# Fitting a helical minibinder to a cyclophilin-like domain

A tryptophan sits on a loop of the target, a cyclophilin-like domain-containing protein from Alphaproteobacteria, in a site that also offers prolines, other aromatic rings and a few charges. A three-helix minibinder of 67 residues was modelled against this surface, and each candidate was made by substitution in the current lead. Every structure and outcome here was computed, and none was measured.

Target sequence: MIEIVAGDRRWKARIDSTPAGRDFLAQLPLELTLKDFGGNEKIADLPRPLTRKDEPVAATPRAGDVAFYAPWGNLAIFYRDGHHSPGLIPLGRIEGSAAPFEERGPVKVSIQPVATAPSK

Starting binder: GKPIDYDKIFAAMRAAAEKAIAKGKLSDEEKKAFIEDFKKEVDKNFTDEEKKVAKSMMPRVIEYILQ

This is the structural model for those sequences.
Amino acid sequence: MIEIVAGDRRWKARIDSTPAGRDFLAQLPLELTLKDFGGNEKIADLPRPLTRKDEPVAATPRAGDVAFYAPWGNLAIFYRDGHHSPGLIPLGRIEGSAAPFEERGPVKVSIQPVATAPSK
Amino acid sequence: GKPIDYDKIFAAMRAAAEKAIAKGKLSDEEKKAFIEDFKKEVDKNFTDEEKKVAKSMMPRVIEYILQ
């Protein structure tokens, strides 16, 4: 689990137990400025690219998905469904509604792990 | 049949995008020319299955260039 904070707004997201998901969690905490991309997602570059080892080579994103776009090394949070995208690696999902991310314009966020680690 | 070389495709798409960004903002005609030039490079260097992957990435690459 992670928490995404923008001012007094908070979201939780489940992060999958995959090599890329673990790589992402290992970079937290992060401060990022998410910007609009393509009318269906917010993006920000990650400081270090995530592994593609044993990850799918493509994904078809849905609203609420958290993903990594390997060709450019950016985190993506989808607030609308997107097209099949080679290089997109699933990371997890926003809990509840992703609709607040539809608000136009860049949003500065802090992303932190939540103390709900897997058993052991 | 050869497996799809995703690393080769991703590197080529990134390289093409970096070249386009160095040129600056693109008019509609320049976007068309970029797409045609990149399609020609893909035709020369990629298998039929790799061409499908590269072409499916094109709209996102263009959006990234123009952001």

At the start, the binder's first helix ran from target R52 and V57, past P71, to the tryptophan, W72. Its third helix lay across target P86, Y69, W72 and F37, with binder R60 forming a salt bridge to target E41.

## Around the target's W72

The first candidate carried Y64→L, replacing a third-helix tyrosine that rested against target F37 and W72. Predicted binding was essentially unchanged, and the starting design stayed. Leucine reached both rings and target Y69, suggesting that an aliphatic side chain could also serve on this aromatic patch.

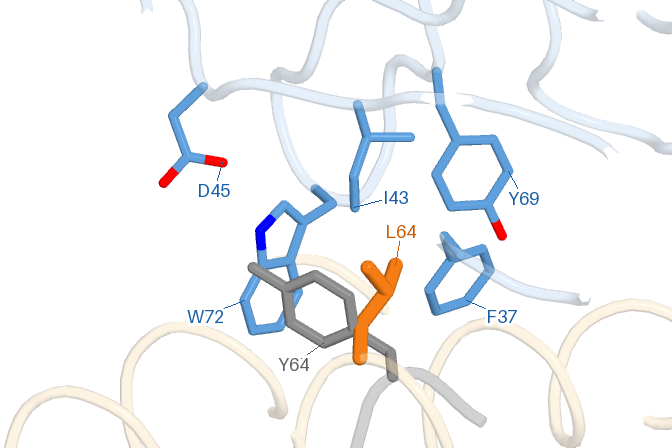
Y64→L near target F37, Y69 and W72, with the old side chain in gray, the new one in orange and target residues in blue. Each close-up shows one of several predicted models, with close polar atoms joined by dashes; only those that persist from model to model count as bonds in the text.

R14→L replaced a first-helix arginine that only grazed target P71 and W72. It was predicted to be severely damaging. No reliable binding pose emerged, a larger effect than those light contacts could explain.

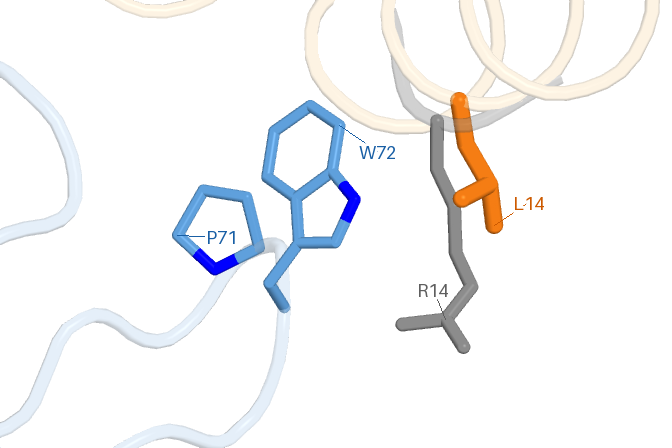
R14→L laid onto the earlier pose, beside target P71 and W72.

## The third helix, from target F37 to P86

E63→F exchanged a glutamate lying against target F37 and G38 for an aromatic ring. This candidate was a poorer predicted binder. It could not be placed with confidence, perhaps because the rigid ring fitted badly so near the target's backbone.

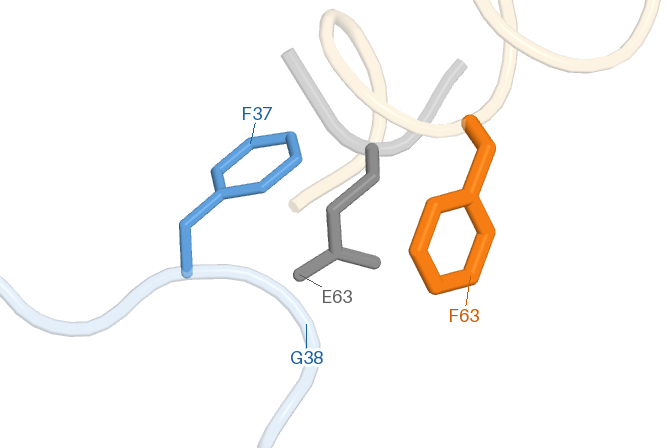
E63→F next to target F37 and G38.

The next candidate paired E63→I, at the same spot, with S56→L, where serine had just brushed target P86. Predicted binding improved, making this the current lead. L56 settled against that proline, I63 kept the contacts with target F37 and G38, and binder Q67 traded its hydrogen bond to target K35 for bonds to the backbone of D36 and G38. Extra nonpolar contact probably helped, though neither substitution was tested alone.

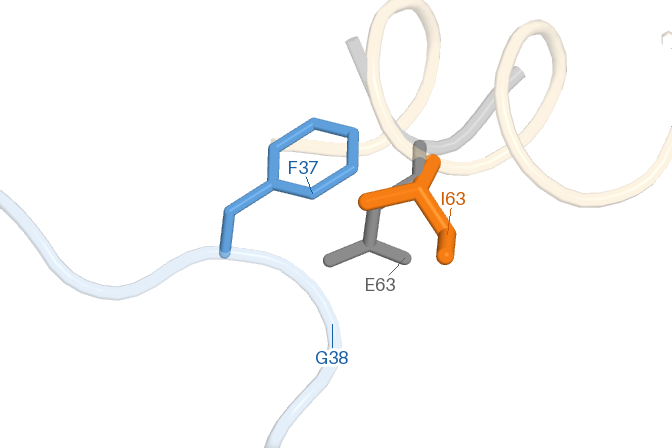
E63→I next to target F37 and G38.

L56→E and Y64→P altered the leucine on target P86 and the tyrosine, which now touched target F37, Y69 and W72 and hydrogen-bonded to N74. The calculation strongly disfavored the pair. There was no dependable pose, and either change could have been responsible: proline disrupts helices, and glutamate puts a charge against a nonpolar ring.

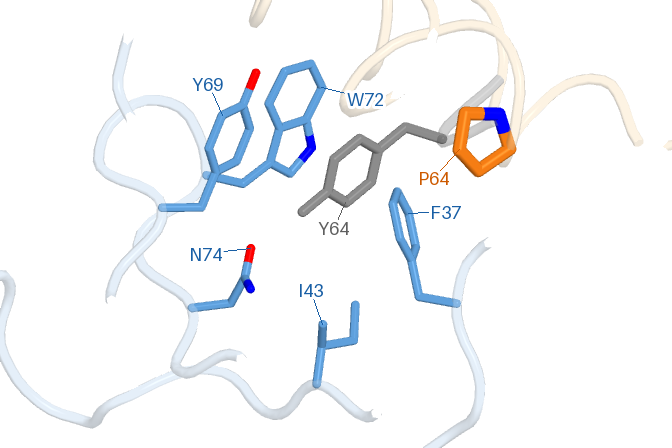
Y64→P laid onto the earlier pose, among target F37, Y69, W72 and N74.

M57→Q came with Q67→G. The methionine had lain against target P71 and P86, while the terminal glutamine touched target F37 and bonded to the neighboring backbone. Predicted binding was sharply reduced. The model found no convincing arrangement, possibly because a polar amide suited the prolines poorly and glycine had no side chain to offer.

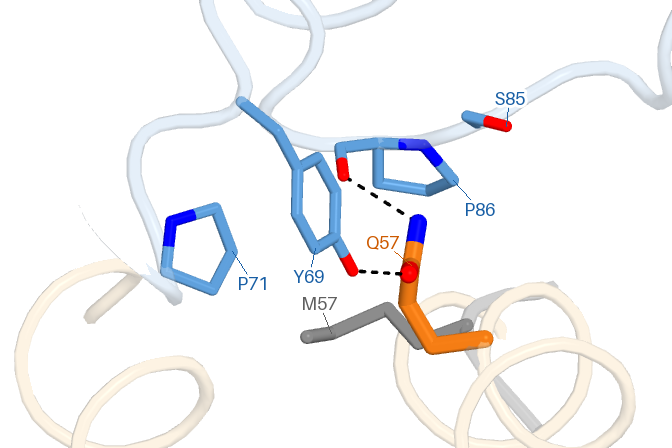
M57→Q near target Y69, P71 and P86.

N45→D changed a second-helix residue with no lasting target contact, and I63→A trimmed the side chain on target F37 and G38. Together they were predicted to be tolerated, but were not kept. Alanine still touched target F37, while binder Q67 lost its hydrogen bonds to the target's backbone. Neither those bonds nor bulk at position 63 appeared essential.

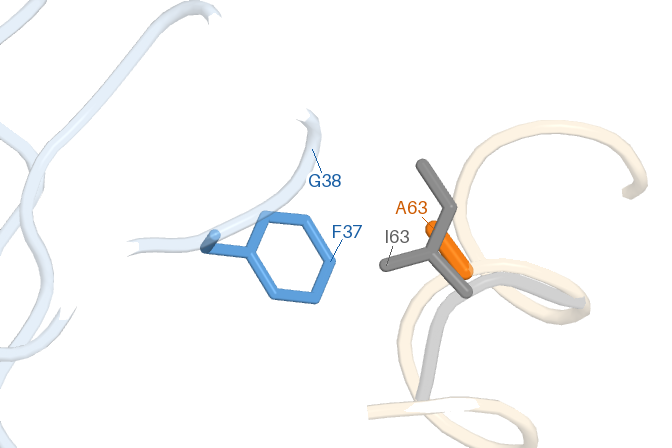
I63→A beside target F37 and G38.

Y64→L returned, again removing the tyrosine from the aromatic patch, this time with I21→K at a first-helix position that had no steady partner. The candidate outperformed the current lead in silico and replaced it. K21 formed a salt bridge with target D45, L64 lay against target F37 and W72, and the backbone of binder M13 gained a hydrogen bond to that tryptophan. Since Y64→L alone had been neutral, the lysine was a plausible contributor, although that earlier test used a different background.

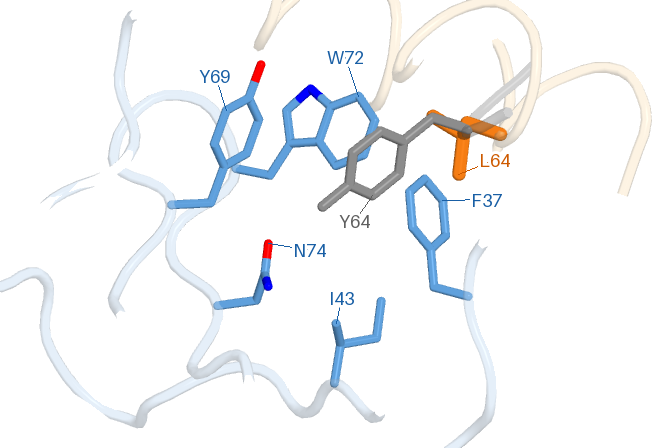
Y64→L among target F37, Y69, W72 and N74.

## The target's proline loops and nearby binder positions

F10→S removed a first-helix ring that touched target R52, P71, P86 and G87, while M57→I replaced the methionine on the same prolines. The result was a far poorer predicted binder. Its pose was uncertain. Serine probably left a gap, and branched isoleucine may have lacked methionine's reach.

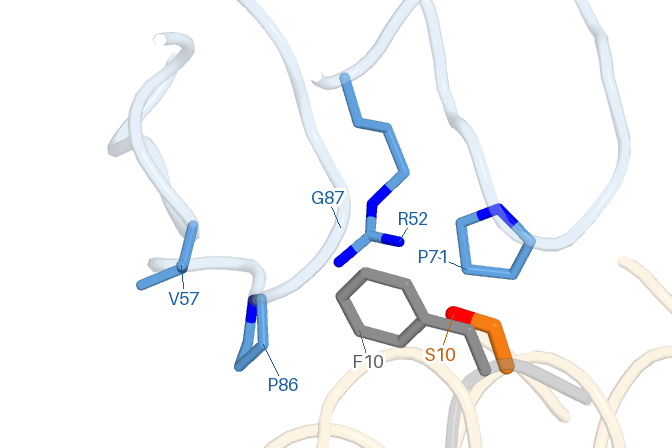
F10→S laid onto the earlier pose, with target R52, P71, P86 and G87.

F34→I changed a second-helix residue that made no sustained contact with the target. Predicted binding was reduced. Isoleucine made no such contact either, though binder F10 and M13 picked up new ones. The contacts did not explain the loss, which may have come from altered packing within the binder.

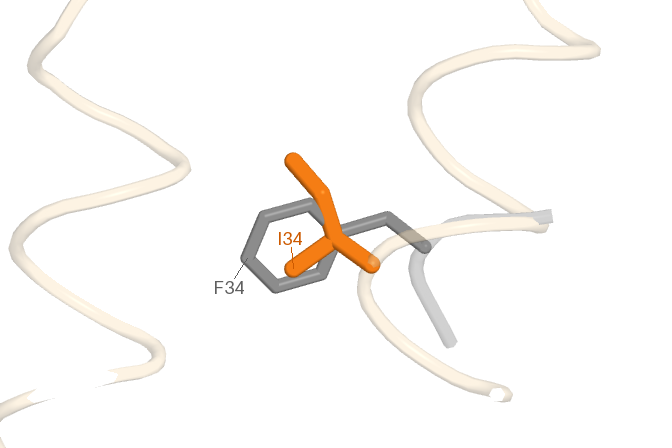
F34→I, with no target residue close enough to draw.

V61→L lengthened a third-helix side chain that scarcely reached target W72. The substitution was predicted to be tolerated, and the current lead stood. Leucine did lie against the tryptophan, so added contact there did not necessarily bring a benefit.

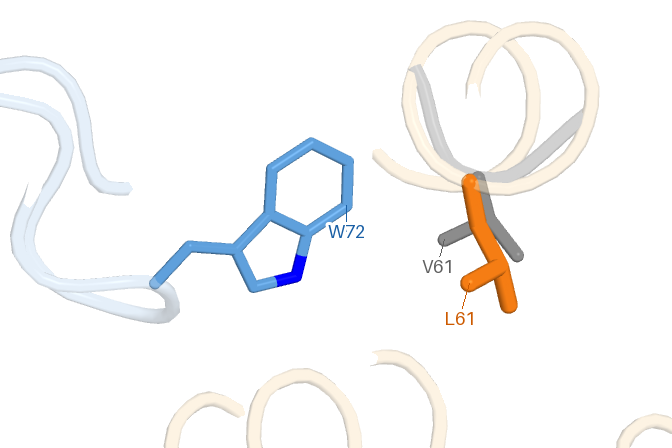
V61→L beside target W72.

Y6→I and F10→H changed the tyrosine on target V57 and the phenylalanine between the proline loops. This candidate badly underperformed in silico. It had no trustworthy pose. Histidine, smaller and more polar, may have been a poor substitute for the phenyl ring, but losing the tyrosine could also have mattered.

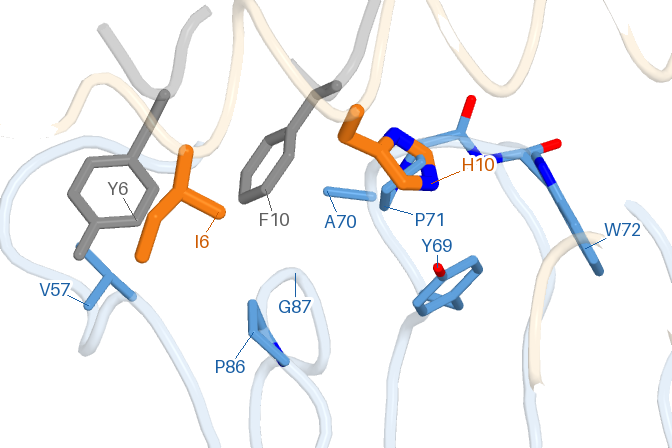
F10→H and Y6→I laid onto the earlier pose, near target V57, P71 and P86.

F10→E put a charge at the same position, alongside D7→E, which lengthened an aspartate salt-bridged to target R52. The combination was predicted to be highly damaging. E7 lost the bridge and E10 took it over, still touching target P71 but no longer P86 or G87. An ion pair apparently could not make up for the ring's nonpolar surface.

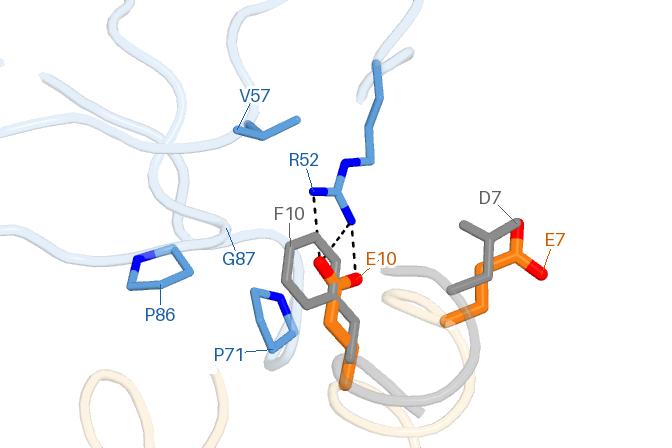
F10→E and D7→E near target R52, P71, P86 and G87.

## Away from the contact surface

K2→P, near the binder's N terminus, and A20→V, in its first helix, involved residues with no regular target contact. The calculation favored this candidate, which became the current lead. Neither new residue engaged the target, so any benefit was presumably indirect, perhaps through the binder's own fold.

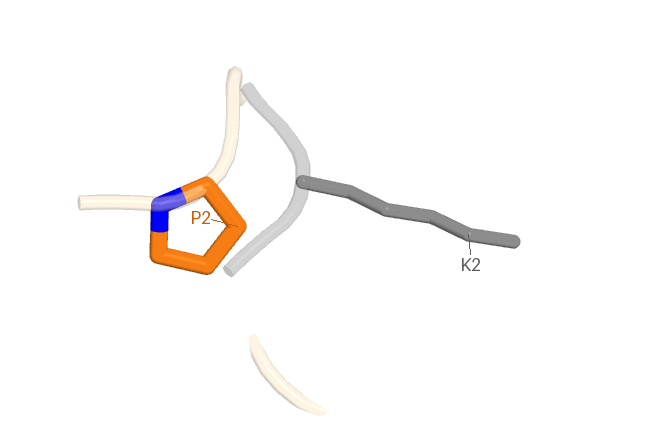
K2→P, with no target residue close enough to draw.

I65→V shortened a third-helix residue that also lacked a steady partner on the target. It was predicted to be advantageous and was carried forward. Valine gained no contact, leaving the improvement unexplained.

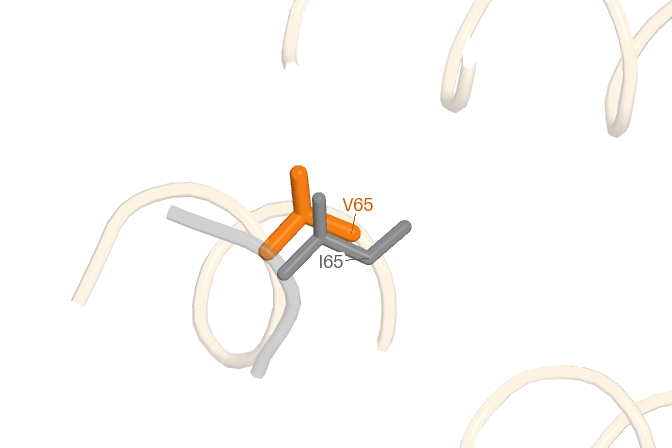
I65→V, with no target residue close enough to draw.

## The rim, the proline loops and the second helix

P59→Y replaced a third-helix proline with no persistent target contact, and V61→L again extended the valine skimming target W72. The pair underperformed in silico. Y59 reached target H83 and L61 met the tryptophan, yet these additions did not pay. The earlier neutrality of V61→L pointed tentatively to the tyrosine or to the combination.

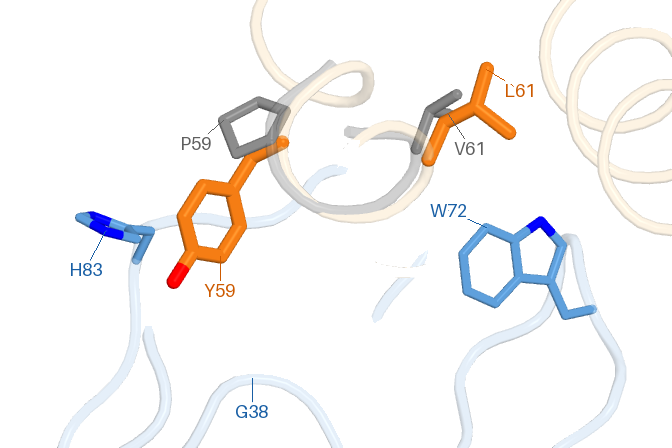
P59→Y and V61→L near target G38, W72 and H83.

F10→E was then made alone, removing the ring from target R52, P71, P86 and G87. Predicted binding was greatly reduced. Glutamate touched target A70 and paired with R52 but left both prolines, while binder D7 lost its salt bridge and binder M13 and R14 lost hydrogen bonds to the tryptophan's loop. This isolated position 10, and suggested that the site needed a large nonpolar group there.

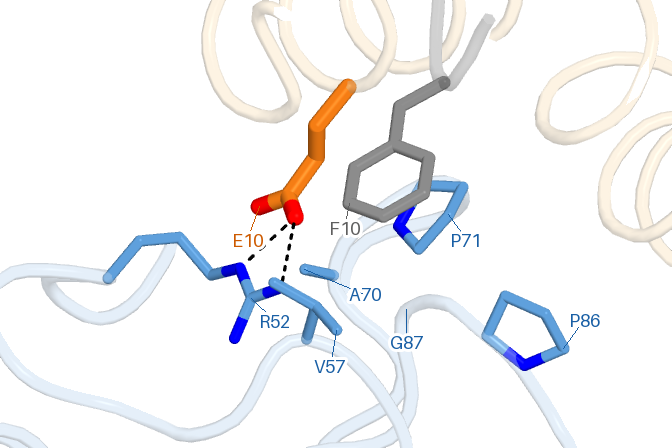
F10→E among target R52, A70, P71 and P86.

E29→D shortened a second-helix glutamate that had no stable contact with the target. Predicted binding was about the same, and the substitution was not retained. Aspartate kept the charge and likewise stayed off the interface, which probably accounted for the lack of effect.

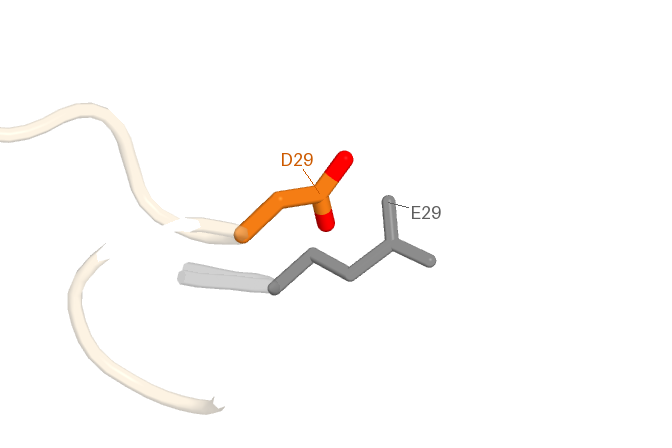
E29→D, with no target residue close enough to draw.

F34→I and P59→Y were combined, at positions where neither original residue consistently met the target. They were predicted to be tolerated, without displacing the current lead. Y59 lay against target H83 and hydrogen-bonded to S85, binder M13 gained contact with target P71 and W72, and binder L64 lost target F37. Each substitution had earlier appeared in a poorer candidate, so their effects seemed to depend on context.

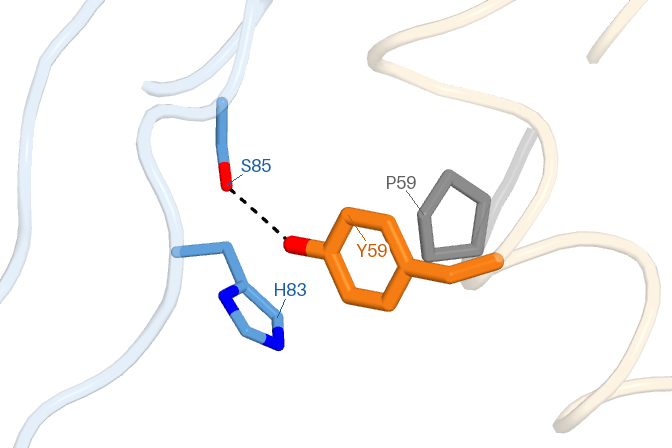
P59→Y beside target H83 and S85.

## What this target wants from a binder

The best design was the one produced by I65→V. It carried K2→P, A20→V, I21→K, S56→L, E63→I, Y64→L and I65→V, and was a far better predicted binder than the start, with a confidently modelled interface.

Final binder: GPPIDYDKIFAAMRAAAEKVKAKGKLSDEEKKAFIEDFKKEVDKNFTDEEKKVAKLMMPRVIILVLQ

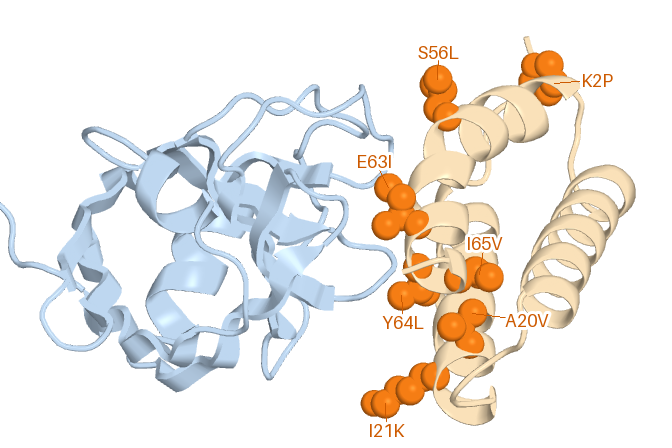
The final complex, with the target in pale blue, the binder in pale orange and side chains that differ from the start as orange spheres.

The predictions favored phenylalanine at binder position 10, against target R52, P71, P86 and G87. Every candidate with a polar or charged replacement fared far worse. Beside it, binder Y6 covered target V57 and binder D7 paired with target R52. Arginine was strongly preferred to leucine at position 14, where it ended up hydrogen-bonding to the backbone of target A70 and P71. Binder A17 and the backbone of M13 met target W72.

On the third helix, the predictions favored a mostly aliphatic face: V53, L56 and M57 on target P86, I63 on target F37 and G38, and L64 on target F37 and W72. Alanine at 63 and tyrosine at 64 also appeared acceptable. Binder R60 lay across the aromatic patch and paired with target E41, but was never varied. The salt bridge from binder K21 was not among the final contacts, so its value remained uncertain.

The calculations argued against phenylalanine at binder position 63 and, from paired substitutions only, against glutamate at 56, glutamine or isoleucine at 57 and proline at 64. Extra contacts did not reliably improve predicted binding, whereas some substitutions away from the target did, so the residues supporting the binding face deserve attention too.